Q: The target is a DUF3820 family protein from the PVC group.

Target sequence: MEDTPERALARTLVEIARMHMPFGKFGPRSFPPRGIPIYDLPYEYLAYFERKGFPSGRLGELLRFIYLAKRDGADGMFDPLRARAGGRTSLRQPKQRRWAFDGDDCEQKEKDS

Starting minibinder: GSEEERLVEELARYVRELAKRNPAVARLVENAPEIAAGTPGETIEAYYNPNSPVYRRGKRAVEEPERDPEEQ

Predicted starting complex, target first:
């Protein structure tokens, strides 16, 4: 069955849902283990990319898409993704890491708060 | 897989309804084939590999510059 425009956009949203910021201020170092989901990047941070240049490749294309969506008031388009992820990512805890255990799985760290 | 297709269907219905109320979403729907036809998917590993061009350019672009009063 051919993709309608709505389904094409939905596939892009699924792609976005799988991407977390892999580096920088909102990357895994500050927000372990993977960084924040790119749809929750602050508008001002994305606007900085627009001025300096987005990363090359698919990540950059999706960041530009998200930038335009937020700029034009379409951020609500990401709400189903947020619902599946348990809500908006908290940006107030960039270094919330506990030194407790060194394990194979990151999930083990959550239990020792 | 079928889980992904179910999510695609759910999201497609959501954006269709949202587009009725939000002109920005309606425009994104109209442009969706061009967005979907962008750069072919890159491996997730390329974004986390320090030696990859994608990683290096992204790191440089997202590295916060010193707050230059002239830029603000």
């Amino acid at each position: 069955m051919e993709d309608t425009p709505e389904r094409a956009l939905a596939r892009t949203l699924v792609e976005i849902a799988r991407m977390h910021m892999p580096f920088g201020k909102f990357g895994p170092r500050s927000f372990p283990p993977r960084g924040i989901p790119i749809y929750d990047l602050p508008y001002e941070y994305l606007a900085y990319f627009e001025r300096k240049g987005f990363p090359s490749g698919r990540l950059g294309e999706l960041l530009r898409f998200i930038y335009l969506a937020k700029r034009d008031g379409a951020d609500g388009m990401f709400d189903p993704l947020r619902a599946r992820a348990g809500g908006r990512t908290s940006l107030r805890q960039p270094k919330q890491r506990r030194w407790a255990f060194d394990g194979d799985d990151c999930e083990q760290k959550e239990k020792d708060s | 897989g079928s889980e992904e297709e179910r999510l695609v269907e759910e999201l497609a219905r959501y954006v269709r309804e949202l587009a009725k109320r939000n002109p920005a979403v309606a425009r994104l729907v109209e442009n969706a084939p061009e967005i979907a036809a962008g750069t072919p998917g890159e491996t997730i590993e390329a974004y986390y590999n320090p030696n990859s061009p994608v990683y290096r350019r992204g790191k440089r672009a997202v590295e916060e510059p010193e707050r230059d009063p002239e830029e603000q």

A: All structures and changes in binding here are computed predictions, not measurements.

Q: The first round is p.Thr39Asn. In a binder loop, Thr39 hydrogen-bonds to target Glu61 through backbone and side chain. What happens?

A: No real change is expected, so the starting design remains the baseline. Asn39 only grazes target Gly57, Arg58 and Glu61, suggesting those hydrogen bonds contribute little.

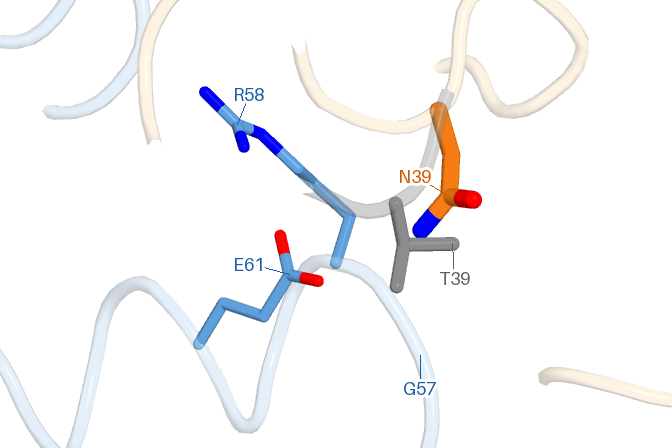
Edit p.Thr39Asn, with the old side chain gray, the new one orange, and target Gly57, Arg58 and Glu61 blue. Dashes in these pictures mark polar contacts in a single prediction; the text counts only contacts that most of the models share.

Q: What about p.Pro69Leu, where the helix 4 proline has no steady target contact?

A: It is expected to help and becomes the baseline. Leu69 packs against target Tyr48 and makes a backbone hydrogen bond to it. Leucine offers a larger nonpolar surface and the backbone NH that proline lacks, either of which may matter. Contacts also appear elsewhere, including a salt bridge from binder Glu5 to target Arg11.

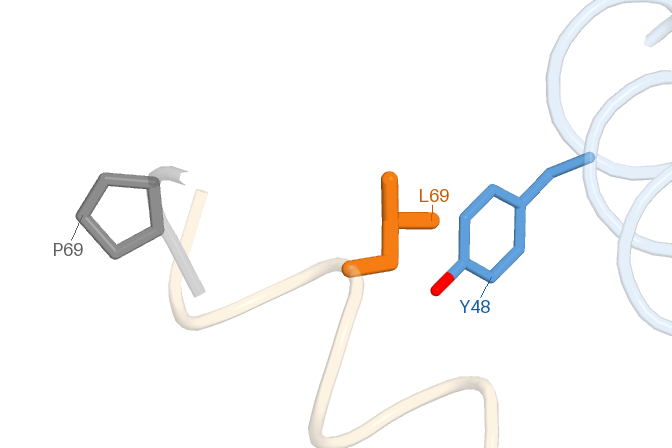
Edit p.Pro69Leu beside target Tyr48, with the old binder laid onto the new pose.

Q: In helix 1, Val15 touches target Glu6, Leu9 and Met77. How does p.Val15Leu fare?

A: The prediction is level, so valine stays. Leucine trades target Glu6 for Ala10 and Leu13, apparently an even exchange.

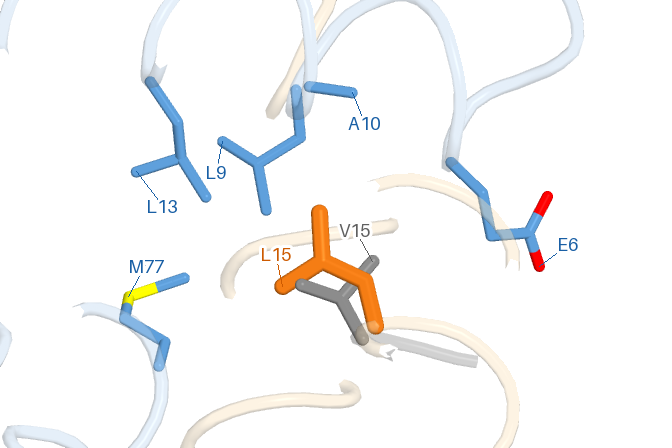
Edit p.Val15Leu among target Glu6, Leu9, Ala10, Leu13 and Met77.

Q: Leu28, in helix 2, rests against target Phe65, Ala69 and Met77. And p.Leu28Phe?

A: It looks neutral and is dropped. The ring additionally reaches target Leu68 and Ala74, while target Met77 swaps binder Val15 for Val25. Packing may be redistributed without improving.

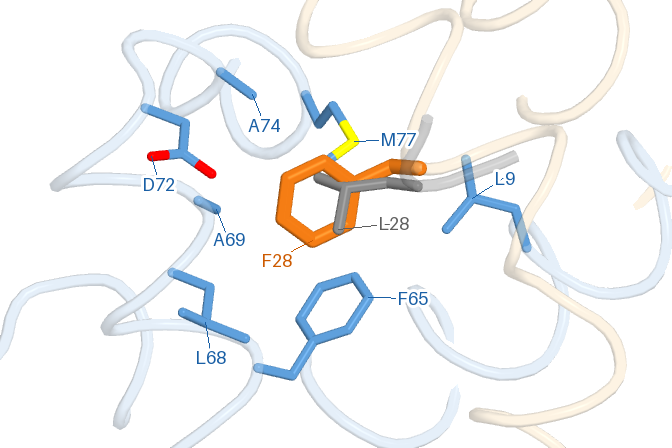
Edit p.Leu28Phe near target Phe65, Leu68, Ala69, Ala74 and Met77.

Q: What does p.Leu69Met do to the leucine lying against target Tyr48?

A: Little difference is predicted, and Leu69 remains. Methionine preserves the packing and backbone bond and adds target Tyr45, so either nonpolar side chain seems adequate.

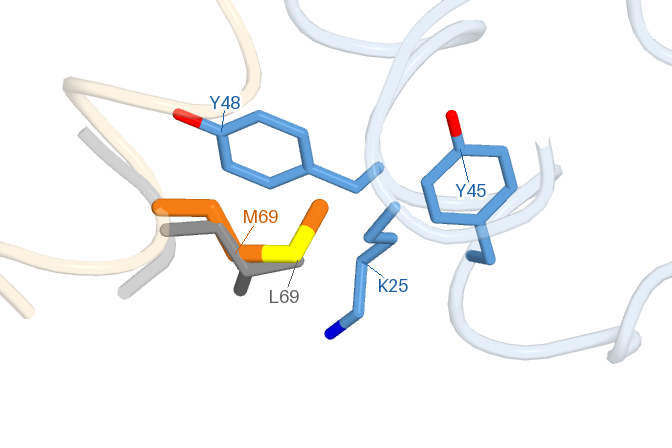
Edit p.Leu69Met with target Lys25, Tyr45 and Tyr48.

Q: Next come p.Leu28Ile, p.Val29Ala and p.Glu66Met together. In helix 2, Leu28 touches target Phe65, Ala69 and Met77, and Val29 touches target Pro5 and Glu6. In helix 4, Glu66 contacts target Gly24 and hydrogen-bonds to target Tyr45 and the Lys25 backbone.

A: The combination is expected to hurt, so the baseline stands. Ile28 adds target Leu9, and Ala29 trades Glu6 for Leu9. Met66 lies against target Tyr45 and Tyr48 without glutamate's hydrogen bonds. That loss is a plausible cause, though no edit is isolated.

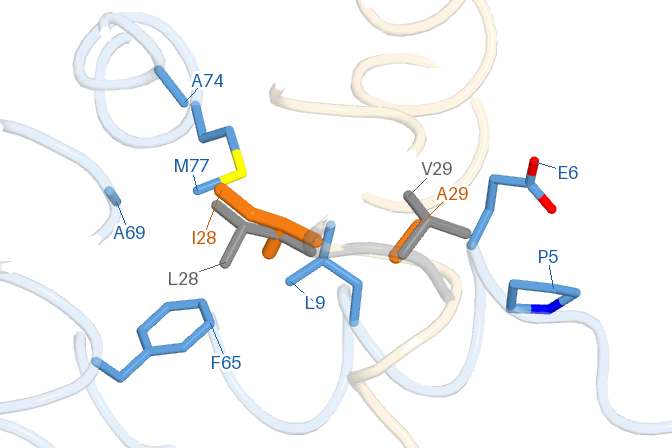
Edits p.Leu28Ile and p.Val29Ala near target Pro5, Glu6, Leu9, Phe65 and Met77.

Q: Binder loop residue Glu42 touches target Gly57 and hydrogen-bonds to the Arg58 backbone. What follows from p.Glu42His?

A: The predictions roughly tie, and Glu42 stays. Histidine merely brushes both residues, so this bond seems dispensable.

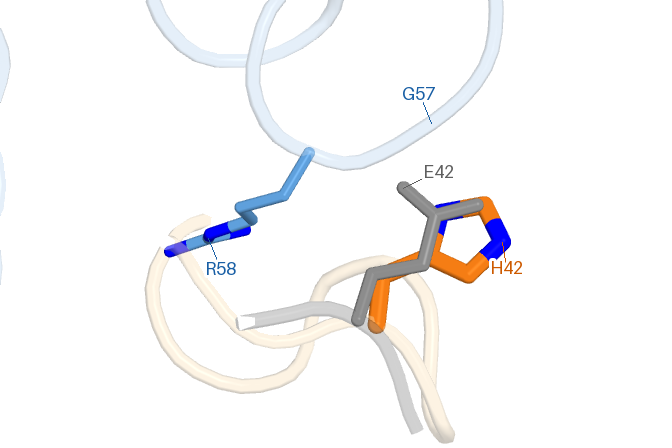
Edit p.Glu42His beside target Gly57 and Arg58.

Q: And p.Val29Leu, at the valine touching target Pro5 and Glu6?

A: It is expected neither to help nor to hurt, and is set aside. Leucine keeps both contacts and adds target Leu9, suggesting room for bulk but little need.

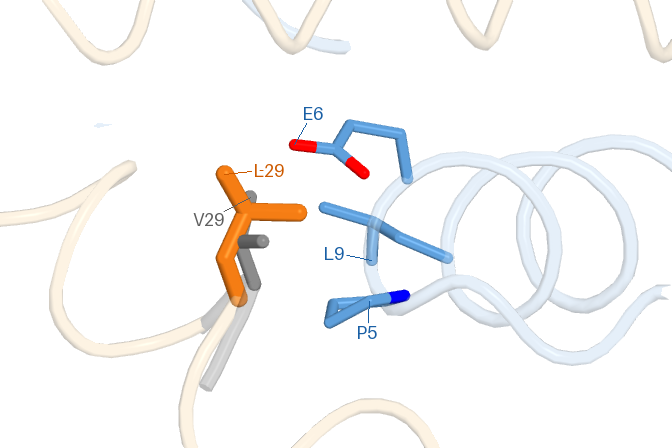
Edit p.Val29Leu with target Pro5, Glu6 and Leu9.

Q: Pro65, in helix 4, touches target Phe49 and Lys52, and its backbone hydrogen-bonds to target Tyr48. What about p.Pro65Ile?

A: Predicted binding holds steady, as does the baseline. Isoleucine contacts target Tyr48, Phe49, Lys52 and Pro55, but the lost hydrogen bond may offset the broader packing.

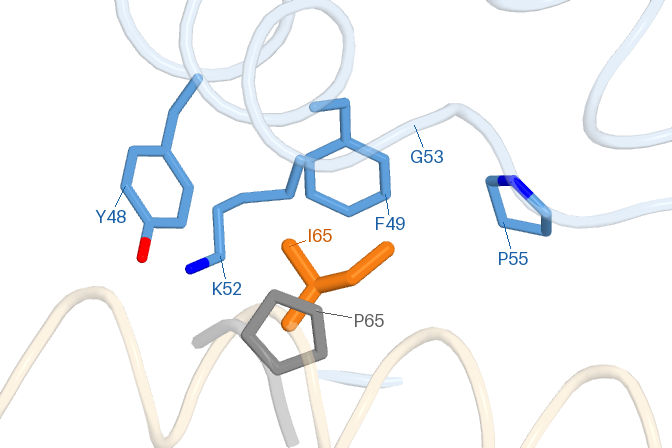
Edit p.Pro65Ile near target Tyr48, Phe49, Lys52 and Pro55.

Q: In helix 3, Ile44 leans on target Met19. How does p.Ile44Pro do?

A: This edit is expected to help and joins the baseline. Pro44 touches target Arg18 as well as Met19, and binder Tyr48 shifts its hydrogen bond from the backbone of target His20 to that of Arg34. Proline often suits the start of a helix, and may steady this one.

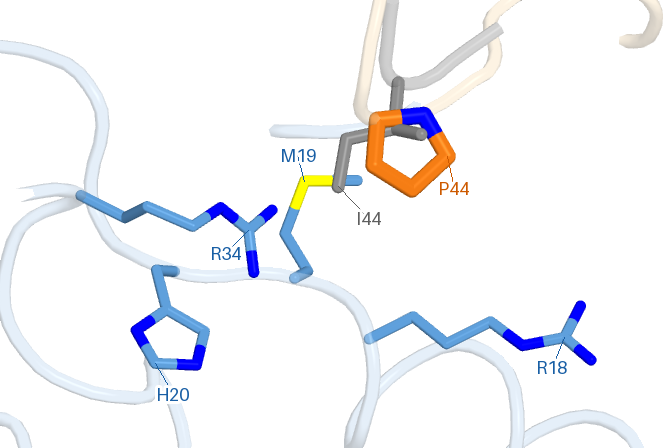
Edit p.Ile44Pro with target Arg18, Met19, His20 and Arg34.

Q: On this baseline, what does p.Leu28Phe do? Leu28 still touches target Phe65, Ala69 and Met77.

A: Again no change is expected, and leucine stays. The ring adds target Leu68 and Ala74 as before, so leucine probably covers this patch sufficiently.

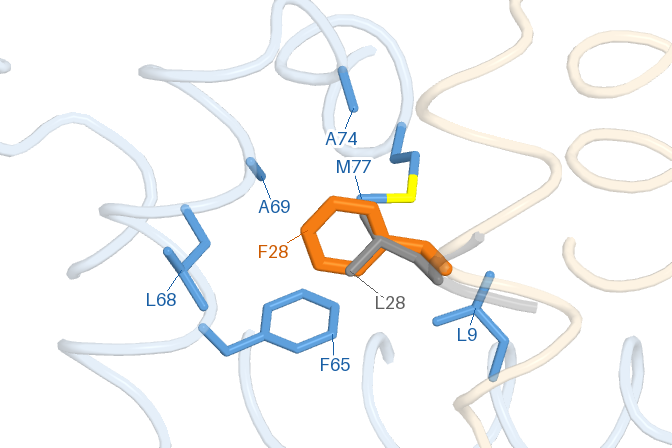
Edit p.Leu28Phe among target Leu9, Phe65, Leu68, Ala69, Ala74 and Met77.

Q: Glu9, in helix 1, forms a salt bridge with target Arg7. And p.Glu9Asp?

A: It comes out about even and is not kept. The shorter acid still reaches Arg7, which may be enough, although binder Asp68 loses its bridge to target Lys52.

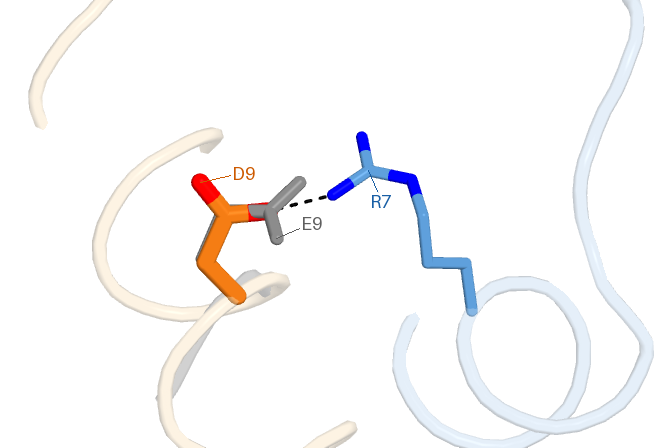
Edit p.Glu9Asp beside target Arg7.

Q: What of p.Pro33Thr, where the helix 2 proline just skims target Ala8?

A: The expected effect is negligible, so Pro33 remains. Threonine finds no lasting partner, suggesting a peripheral position.

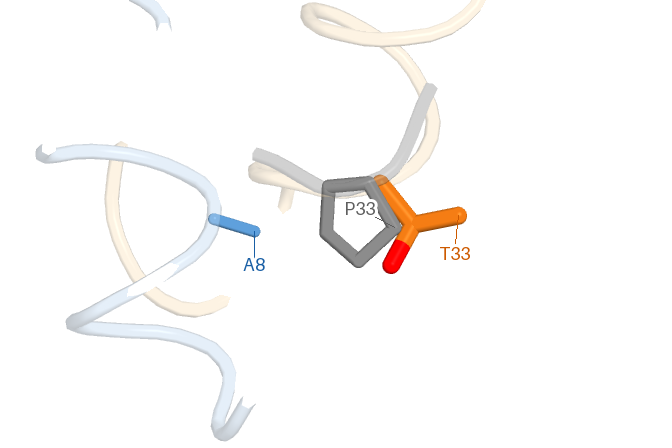
Edit p.Pro33Thr near target Ala8.

Q: The next round combines p.Val15Leu, p.Thr39Ile and p.Pro65Phe. Val15 touches target Glu6, Leu9 and Met77. Thr39 touches target Gly57 and Arg58 and hydrogen-bonds to Glu61. Pro65 touches target Phe49, with a backbone bond to target Tyr48.

A: Together they are expected to help, and all enter the baseline. Leu15 contacts target Leu9, Ala10, Leu13 and Met77. Ile39 keeps threonine's neighbors without the hydrogen bonds. Binder Phe65 meets target Tyr45, Tyr48 and Phe49, though both it and Leu69 now lack the backbone bond to target Tyr48. Aromatic packing may explain the gain, since p.Val15Leu alone looked neutral earlier, but no single edit can be credited.

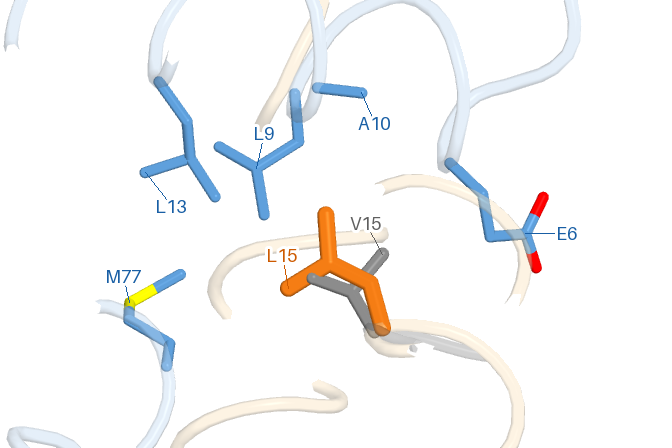
Edit p.Val15Leu with target Glu6, Leu9, Ala10, Leu13 and Met77.

Q: How about p.Pro44Ile, p.Lys59Arg and p.Phe65Ile? Pro44 touches target Glu15, Arg18 and Met19, Lys59 in helix 4 touches target Phe23, and binder Phe65 sits against that aromatic cluster.

A: This set is expected to hurt and is discarded. Ile44 loses target Glu15, Arg59 keeps Phe23, and Ile65 exchanges target Tyr45 for Lys52 and Pro55. Undoing the favorable proline probably contributes, and losing the ring may too, but their shares are unresolved.

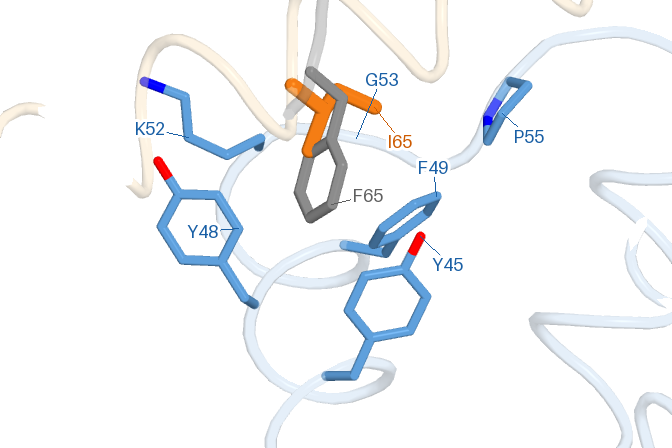
Edit p.Phe65Ile near target Tyr45, Tyr48, Phe49, Lys52 and Pro55.

Q: Arg57, in helix 4, hydrogen-bonds to target Ser56. What does p.Arg57Leu bring?

A: No appreciable shift is predicted, so Arg57 stays. Leucine makes no stable target contact, implying that the bond adds little.

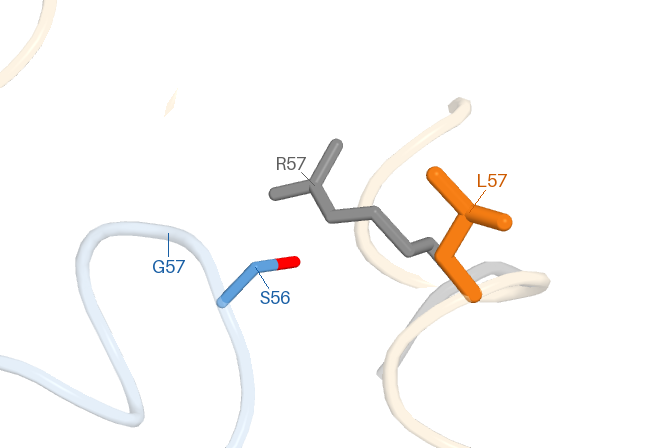
Edit p.Arg57Leu beside target Ser56 and Gly57.

Q: Which design is best overall?

A: The one carrying p.Val15Leu, p.Thr39Ile, p.Ile44Pro, p.Pro65Phe and p.Pro69Leu. It is predicted to be far better than the start, with a confidently modelled interface.

Its sequence: GSEEERLVEELARYLRELAKRNPAVARLVENAPEIAAGIPGETPEAYYNPNSPVYRRGKRAVEEFERDLEEQ

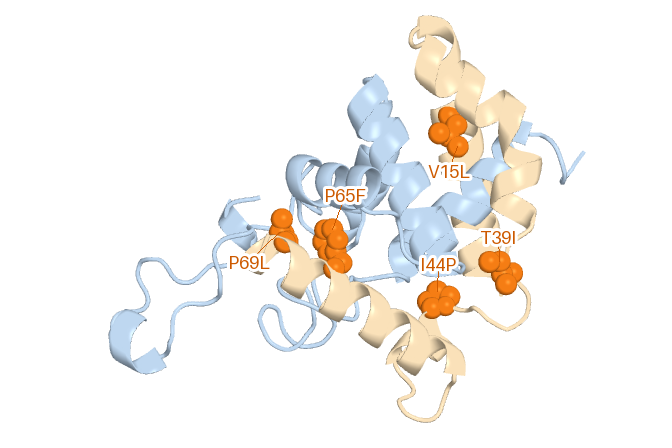
The whole final complex, with the target pale blue, the binder pale orange and side chains differing from the start as orange spheres.

Q: What does this target want from a binder?

A: The predictions favor broad nonpolar packing. Binder Leu11, Leu15 and Leu28 cover the patch around target Leu13 and Met77, with acidic Glu4, Glu5 and Glu9 pairing with nearby target arginines. Binder Tyr47 and Tyr48 lie against target Pro22 and bond to the target backbone. Most of these positions go unedited, so their importance is inferred from contacts.

The clearest preferences are proline at binder position 44 and leucine or methionine at 69. Phenylalanine at 65, facing the target's aromatic cluster, is favored in company with Leu15 and Ile39.

The predictions caution against replacing binder Pro44 and Phe65 with isoleucine, or removing Glu66's hydrogen bonds, although those setbacks come from combined edits. Extra bulk alone at 15, 28 or 29 adds contacts without an expected gain in binding.